Q: The target is a type II toxin-antitoxin system RelE/ParE family toxin from Rhizobium: MIALEFDKRFRKAVIALDDESRRRAQKALKLFMENPRHPSLNFEVVLSSANYFTILVDRSRRILLEAIDVKIYRVFDIGSHDYIYRKYG
The starting binder is a nanobody: QVQLVESGGGLVQAGGSLRLSCAASRRTSSIVTMAWFRQAPGKEREFVAKILVVFGSTTYGDSVKGRFTISRDKGKNTVYLQMDSLKPEDTAVYYCAASQYFFLDNTEEGYNYWGQGTQVTVSS

Modelled complex:
Amino acid sequence: MIALEFDKRFRKAVIALDDESRRRAQKALKLFMENPRHPSLNFEVVLSSANYFTILVDRSRRILLEAIDVKIYRVFDIGSHDYIYRKYG
Amino acid sequence: QVQLVESGGGLVQAGGSLRLSCAASRRTSSIVTMAWFRQAPGKEREFVAKILVVFGSTTYGDSVKGRFTISRDKGKNTVYLQMDSLKPEDTAVYYCAASQYFFLDNTEEGYNYWGQGTQVTVSS
């Protein structure tokens, strides 16, 4: 079973989301924990040397994940595709 | 180093209500999940409810769904368990638990901080 920890950046970013965006982010993370390969997530590498990955939240947003141990992911940040890849790529 | 302190337990008649509180120390802000478990005499510890503080989302055990509500205090490291429509079967020691991780399952293995427990007794 995948476990999540949450970085302060993400915890702060979630507070700024509207209710619908917050629900979509939560849904994406729950689905990732159940099935990381689910097609709707588009789970992909951002930077393999840092173990950085993204999953889709909706049309405009992705969540940045770090694989920190077997079945443990750190939820780092959320933002547009360009923002995530520019900052973490 | 998280210390959890429960309060609000006691004796109540069937059909009544109680509100439990659990205060977490301010020494760590990495707590992501807080939960309530309970243990009746001669039984294994049972999941009651949890809250993922990042989203405020809640999960309940089947036996308490619709009767119990977990919530958190804005600006404090305190969670509550509002217990309504209490039954004699709800008699147990109630424990507060916390984790820096979120898991989908409702087992106690994911929790590394535990309170001492508070007794709830529901009489007929």
Where do they meet?

A: The structures and binding effects here are all model predictions, untested by any assay. Numbering runs sequentially along each chain rather than by an antibody scheme.

The site combines the target's N-terminal strand, Ala3 to Phe6, with neighbouring helices. From the binder's CDR1, Ser29 makes a backbone hydrogen bond to target Arg11, and Val32 touches target Phe6. In CDR2, Val54 and Phe55 meet a largely hydrophobic patch, and Ser57 hydrogen-bonds to target Gln26. CDR3 follows the strand, where its Phe102 pairs backbone to backbone with target Leu4.

Q: What does the D105E substitution in CDR3 do?

A: Predicted affinity is essentially unchanged, so the starting design remains the current lead. Binder Asp105 has no consistent partner on the target. Glutamate keeps the charge and, being one carbon longer, reaches target Met1, but that contact brings no evident benefit.

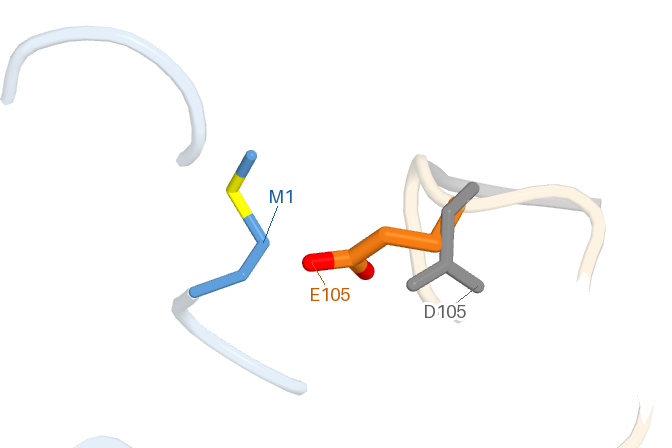
D105E beside target Met1, with the old side chain in gray, the new one in orange and the target's residues in blue. Only one of the repeated predictions is pictured each time, with dashes for its possible hydrogen bonds; only those that persist from model to model count as bonds in the text.

Q: What about Y101N, in the same loop?

A: It gives a large predicted loss. Binder Tyr101 lies against target Glu5 on the strand, whereas the asparagine mutant cannot be placed reliably on the target. A short amide probably cannot replace the broad surface of the ring.

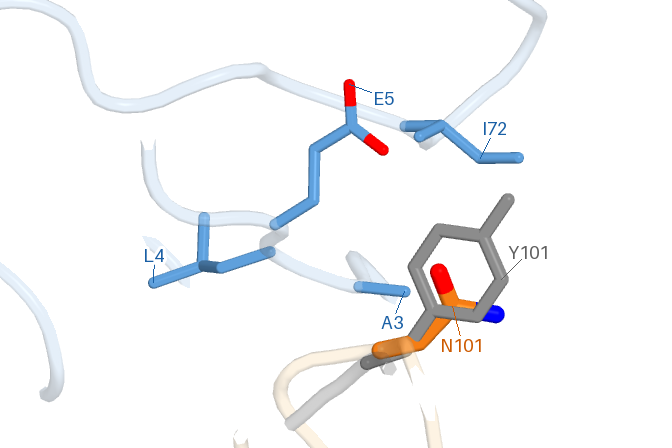
Y101N laid onto the earlier design's pose, with target Ala3, Leu4, Glu5 and Ile72.

Q: And Y101F?

A: This mutant also underperforms badly in silico, with no dependable binding mode. Phenylalanine keeps the ring that meets target Glu5 and lacks only the hydroxyl. Together with asparagine, it suggests that the whole tyrosine matters, although the contacts reveal no specific role for the hydroxyl. Tyr101 stays.

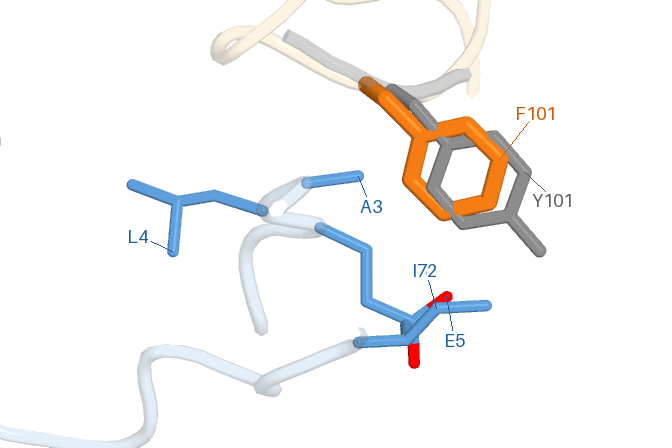
Y101F superimposed on the earlier design's pose, near target Ala3, Leu4, Glu5 and Ile72.

Q: How does V32W fare in CDR1?

A: Predicted affinity decreases sharply. Binder Val32 rests against target Phe6, and with tryptophan the complex has no well-defined arrangement. The double ring may simply be too large for the space valine occupies.

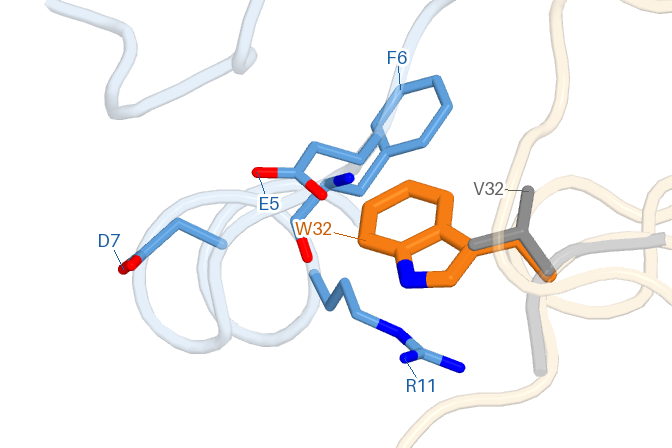
V32W laid onto the earlier design's pose, with target Glu5, Phe6, Asp7 and Arg11.

Q: What happens with V32Y?

A: It is expected to hurt greatly. Tyrosine is smaller than tryptophan and offers a hydroxyl, but it too leaves the binder's placement uncertain. It is still much longer than the valine beside target Phe6, so crowding is again plausible.

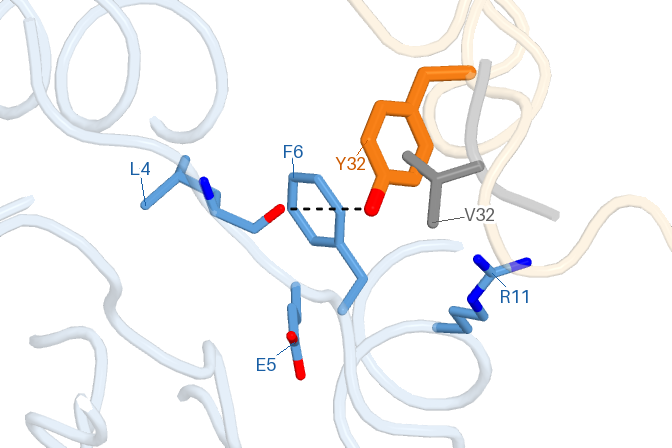
V32Y with target Leu4, Glu5, Phe6 and Arg11.

Q: And V32F?

A: That is another large predicted loss, and the current lead keeps Val32. Phenylalanine could in principle stack with target Phe6, yet no convincing complex emerges. Since this ring has no polar group, bulk is the likelier problem shared by the aromatic mutants.

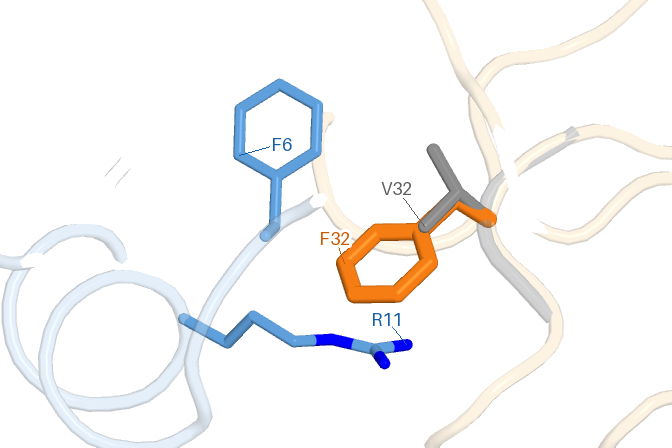
V32F overlaid on the earlier design's pose, beside target Phe6 and Arg11.

Q: What does F103R do in CDR3?

A: It outperforms the starting design in silico and becomes the current lead. Binder Phe103 sits against target Ala3, and arginine preserves that contact. Its long hydrocarbon stem can supply packing while its charged tip stays hydrated, which might suit a partly exposed position. That is only an inference, since no salt bridge or new partner for Arg103 appears to explain the gain.

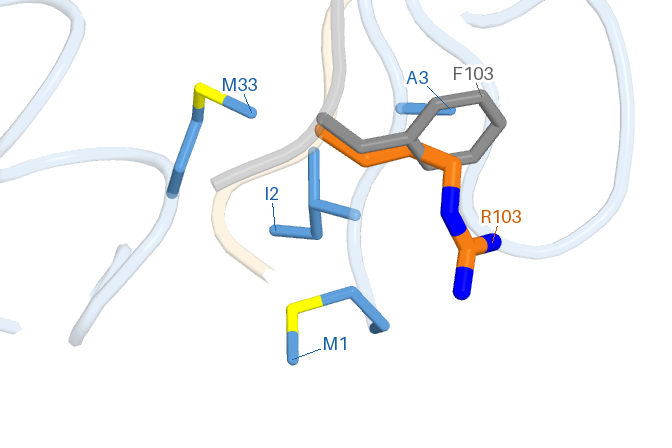
F103R with target Met1, Ile2, Ala3 and Met33.

Q: With Arg103 in place, what about V54A in CDR2?

A: Predicted affinity decreases, so Val54 stays. Valine touches both target Phe6 and Phe10, while alanine reaches only Phe6. Binder Phe102 picks up packing against target Leu4 and Phe6, but apparently this does not compensate. Valine's branched side chain seems useful for spanning the strand and the adjacent helix.

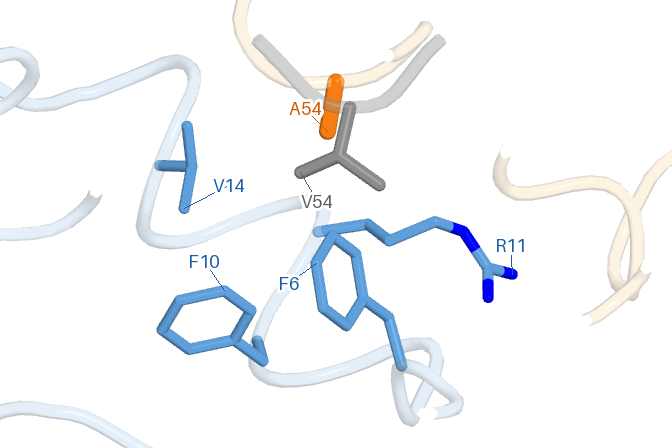
V54A with target Phe6, Phe10, Arg11 and Val14.

Q: How does V32L compare with the current lead?

A: It underperforms by a wide margin in silico. Leucine keeps valine's contact with target Phe6 and extends to Glu5 and Arg11. Other contacts appear too, including a backbone hydrogen bond between binder Ser30 and target Arg11.

However, binder Val54 and Phe55 both lose target Phe10, and Phe55 also loses target Ala25. The extra bulk may lever CDR2 away from its hydrophobic patch. New contacts around a substitution can come at the cost of more valuable ones elsewhere.

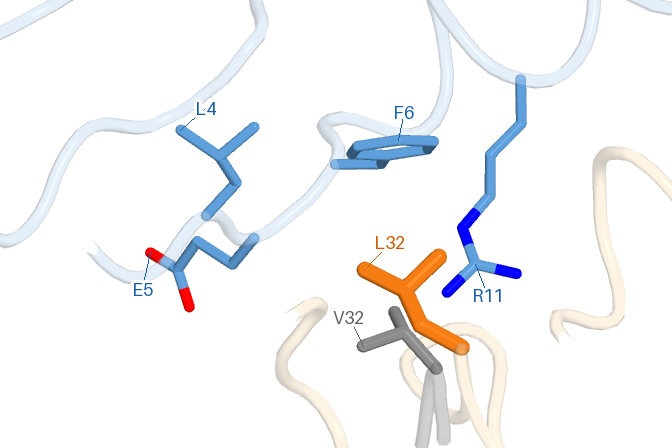
V32L with target Leu4, Glu5, Phe6 and Arg11.

Q: What is the effect of F55E in CDR2?

A: The predicted loss is large. In the current lead, Phe55 nestles among target Phe10, Val14, Arg22, Ala25, Gln26 and Leu29, all on helices. The glutamate mutant has no trustworthy docked position. Although target Arg22 offers an opposite charge, the pocket is largely nonpolar, and burying a carboxylate there is probably costly.

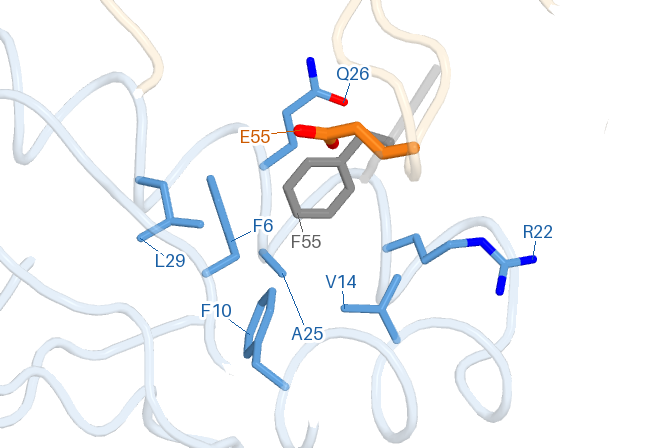
F55E laid onto the earlier design's pose, among target Phe10, Val14, Arg22, Ala25, Gln26 and Leu29.

Q: And F55Y?

A: Predicted affinity decreases steeply here too. Tyrosine still touches target Arg22, Gln26 and Leu29, but gives up Phe10, Val14 and Ala25. A contact gained between binder Leu104 and target Met1 does not rescue it. The hydroxyl adds length and polarity, which may stop the ring from settling into the hydrophobic part of the pocket. Phe55 is retained.

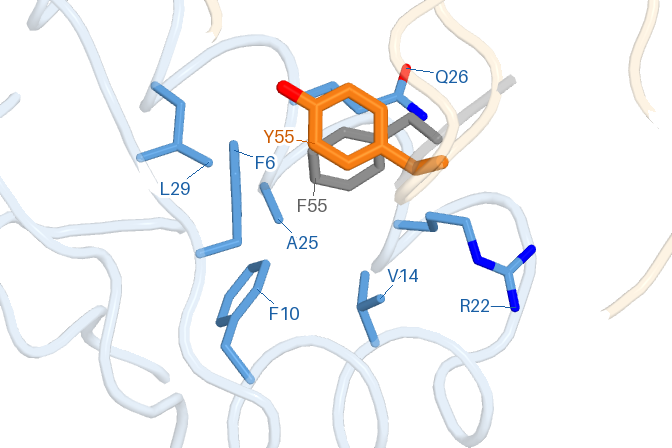
F55Y among target Phe10, Val14, Arg22, Ala25, Gln26 and Leu29.

Q: What about S57P, further along CDR2?

A: It is expected to hurt considerably. Binder Ser57 hydrogen-bonds to target Gln26, while proline merely rests against it. Binder Val54 also loses target Phe10, and binder Tyr101 loses its contact with target Ile72. Proline has neither a hydroxyl nor a backbone NH and restricts the loop's shape, so both the missing bond and a shifted fit could contribute.

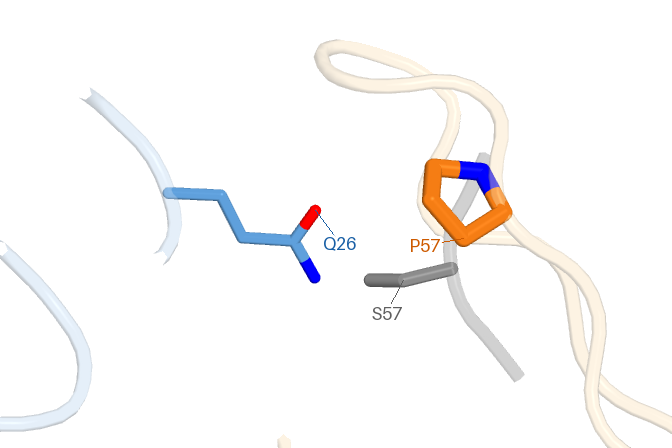
S57P beside target Gln26.

Q: What does D105E do on the Arg103 background?

A: It performs about the same in silico and is not carried forward. In the current lead, Asp105 already touches target Met1, and glutamate does likewise. With the same charge and the same partner, the added length seems to offer nothing.

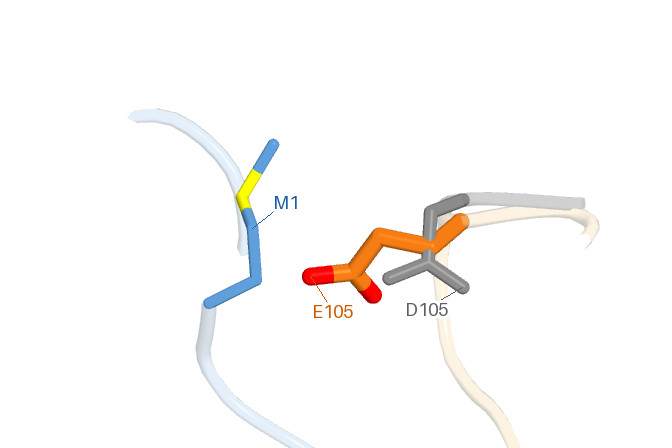
D105E next to target Met1.

Q: How about S30D in CDR1?

A: There is no clear predicted gain or loss, so Ser30 stays. Serine only grazes target Arg11, while Asp30 makes a backbone hydrogen bond to it. An acid near an arginine might suggest a salt bridge, but none appears, which may be why the added charge makes little difference.

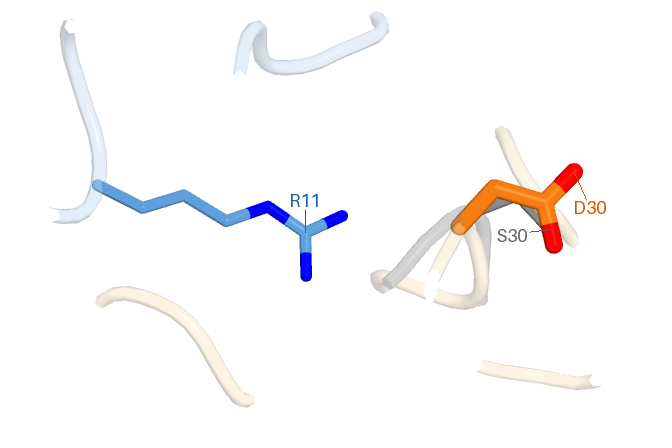
S30D beside target Arg11.

Q: What happens with V32A?

A: Predicted affinity increases, and this mutant, which also carries Arg103, becomes the current lead. Alanine maintains valine's contact with target Phe6, and binder Val54 now reaches target Arg11 and Val14 as well.

A smaller residue in CDR1 may let CDR2 settle closer to the helix. That reading fits the other substitutions at position 32: leucine weakens CDR2's modelled packing, and the aromatics leave no reliable fit at all.

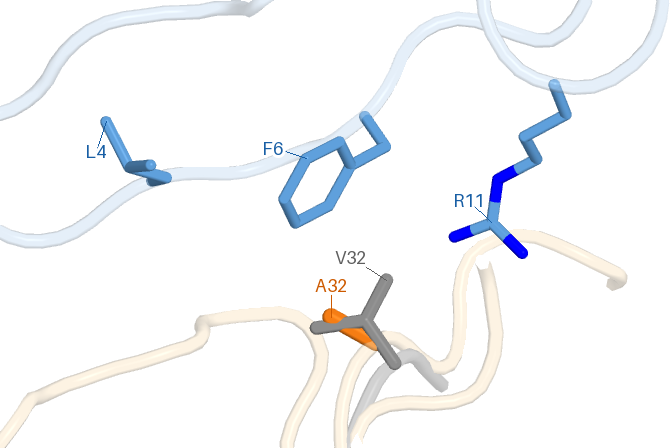
V32A with target Leu4, Phe6 and Arg11.

Q: And D105E with both Ala32 and Arg103 present?

A: Predicted affinity again holds steady, and Asp105 stays. Either acid lies against target Met1. The same result on different backgrounds suggests that this position is indifferent to the extra carbon, though it says nothing about whether the charge is needed.

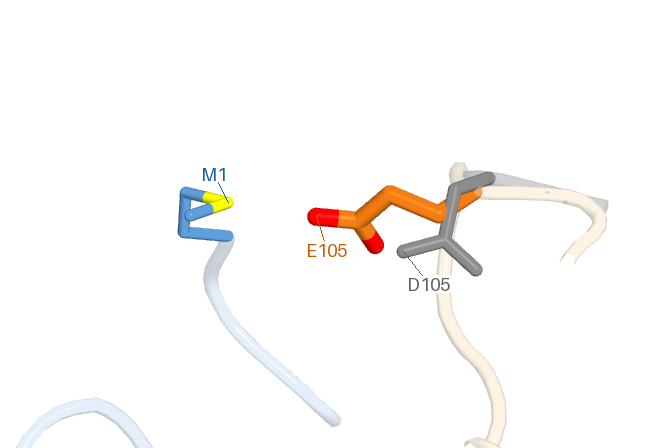
D105E shown with target Met1.

Q: What does F55V do?

A: It brings a large predicted loss. Binder Phe55 spans the pocket from target Phe10 and Val14 to Ala25 and Leu29, and with valine the binding mode becomes uncertain. Valine is hydrophobic but probably too short to fill that space. Taken with glutamate and tyrosine, it suggests that the pocket needs both size and a nonpolar surface.

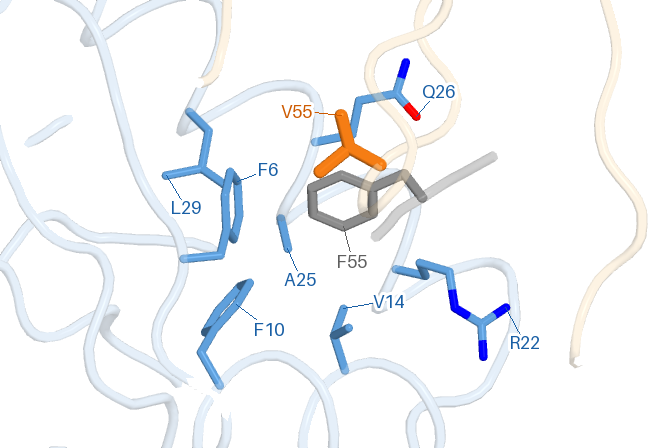
F55V among target Phe10, Val14, Arg22, Ala25, Gln26 and Leu29.

Q: How does R103M fare in CDR3?

A: It underperforms the current lead severely in silico. Binder Arg103 lies against target Ala3, whereas methionine finds no lasting contact. Binder Leu52, Val54 and Tyr101 also lose target Phe6, Val14 and Ile72, respectively. Binder Phe55 and Phe102 gain contact with target Phe6, and Phe102 adds packing with target Leu4, so the interface seems to shift broadly.

Both phenylalanine and arginine hold the Ala3 contact, and both end in a flat group that methionine lacks. Shape may therefore matter more here than hydrophobicity.

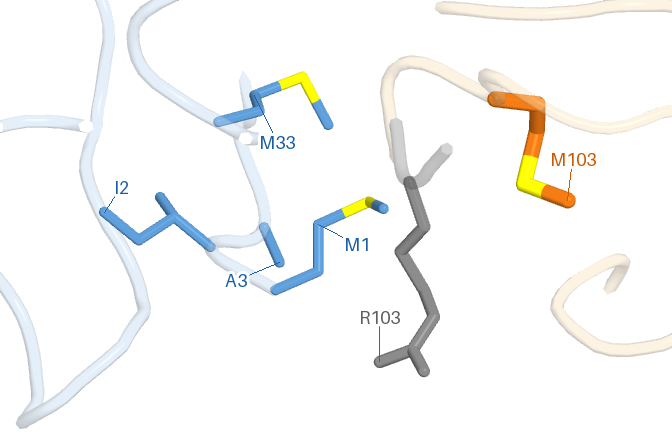
R103M with target Met1, Ile2, Ala3 and Met33.

Q: Which design comes out best overall?

A: The one carrying F103R and V32A, which far outperforms the starting nanobody in silico and has a confidently modelled interface. Its sequence is: QVQLVESGGGLVQAGGSLRLSCAASRRTSSIATMAWFRQAPGKEREFVAKILVVFGSTTYGDSVKGRFTISRDKGKNTVYLQMDSLKPEDTAVYYCAASQYFRLDNTEEGYNYWGQGTQVTVSS

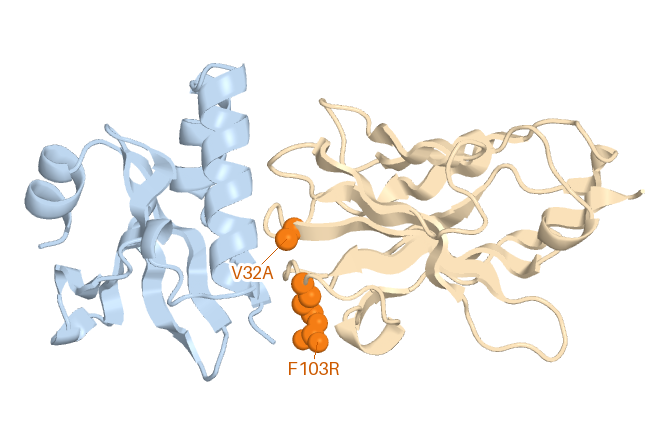
The whole final complex, with the target in pale blue, the binder in pale orange and the side chains changed by V32A and F103R as orange spheres.

Q: What does this target want from a binder?

A: On the helices, the predictions favor a close hydrophobic fit from CDR2. Binder Phe55 fills the pocket, Val54 spans target Phe6, Phe10, Arg11 and Val14, and Ser57 supplies a hydrogen bond to target Gln26. In CDR1 they favor a small residue at position 32, with alanine against target Phe6, while binder Ser29 and Ile31 hold target Arg11 through backbone hydrogen bonds.

Along the strand, they favor tyrosine at binder position 101, against target Ala3, Glu5 and Ile72, and arginine at 103, against target Ala3. The modelled interface also has binder Gln100 hydrogen-bonded to target Glu5, binder Phe102 paired with the backbone of target Leu4, and binder Leu104 against target Met33 and Glu34, though no substitution tests those positions.

S30D and D105E are tolerated without a predicted gain. The predictions disfavor anything larger than valine at 32, trimming Val54, a polar or smaller replacement for Phe55, proline at 57, asparagine or phenylalanine at 101, and methionine at 103.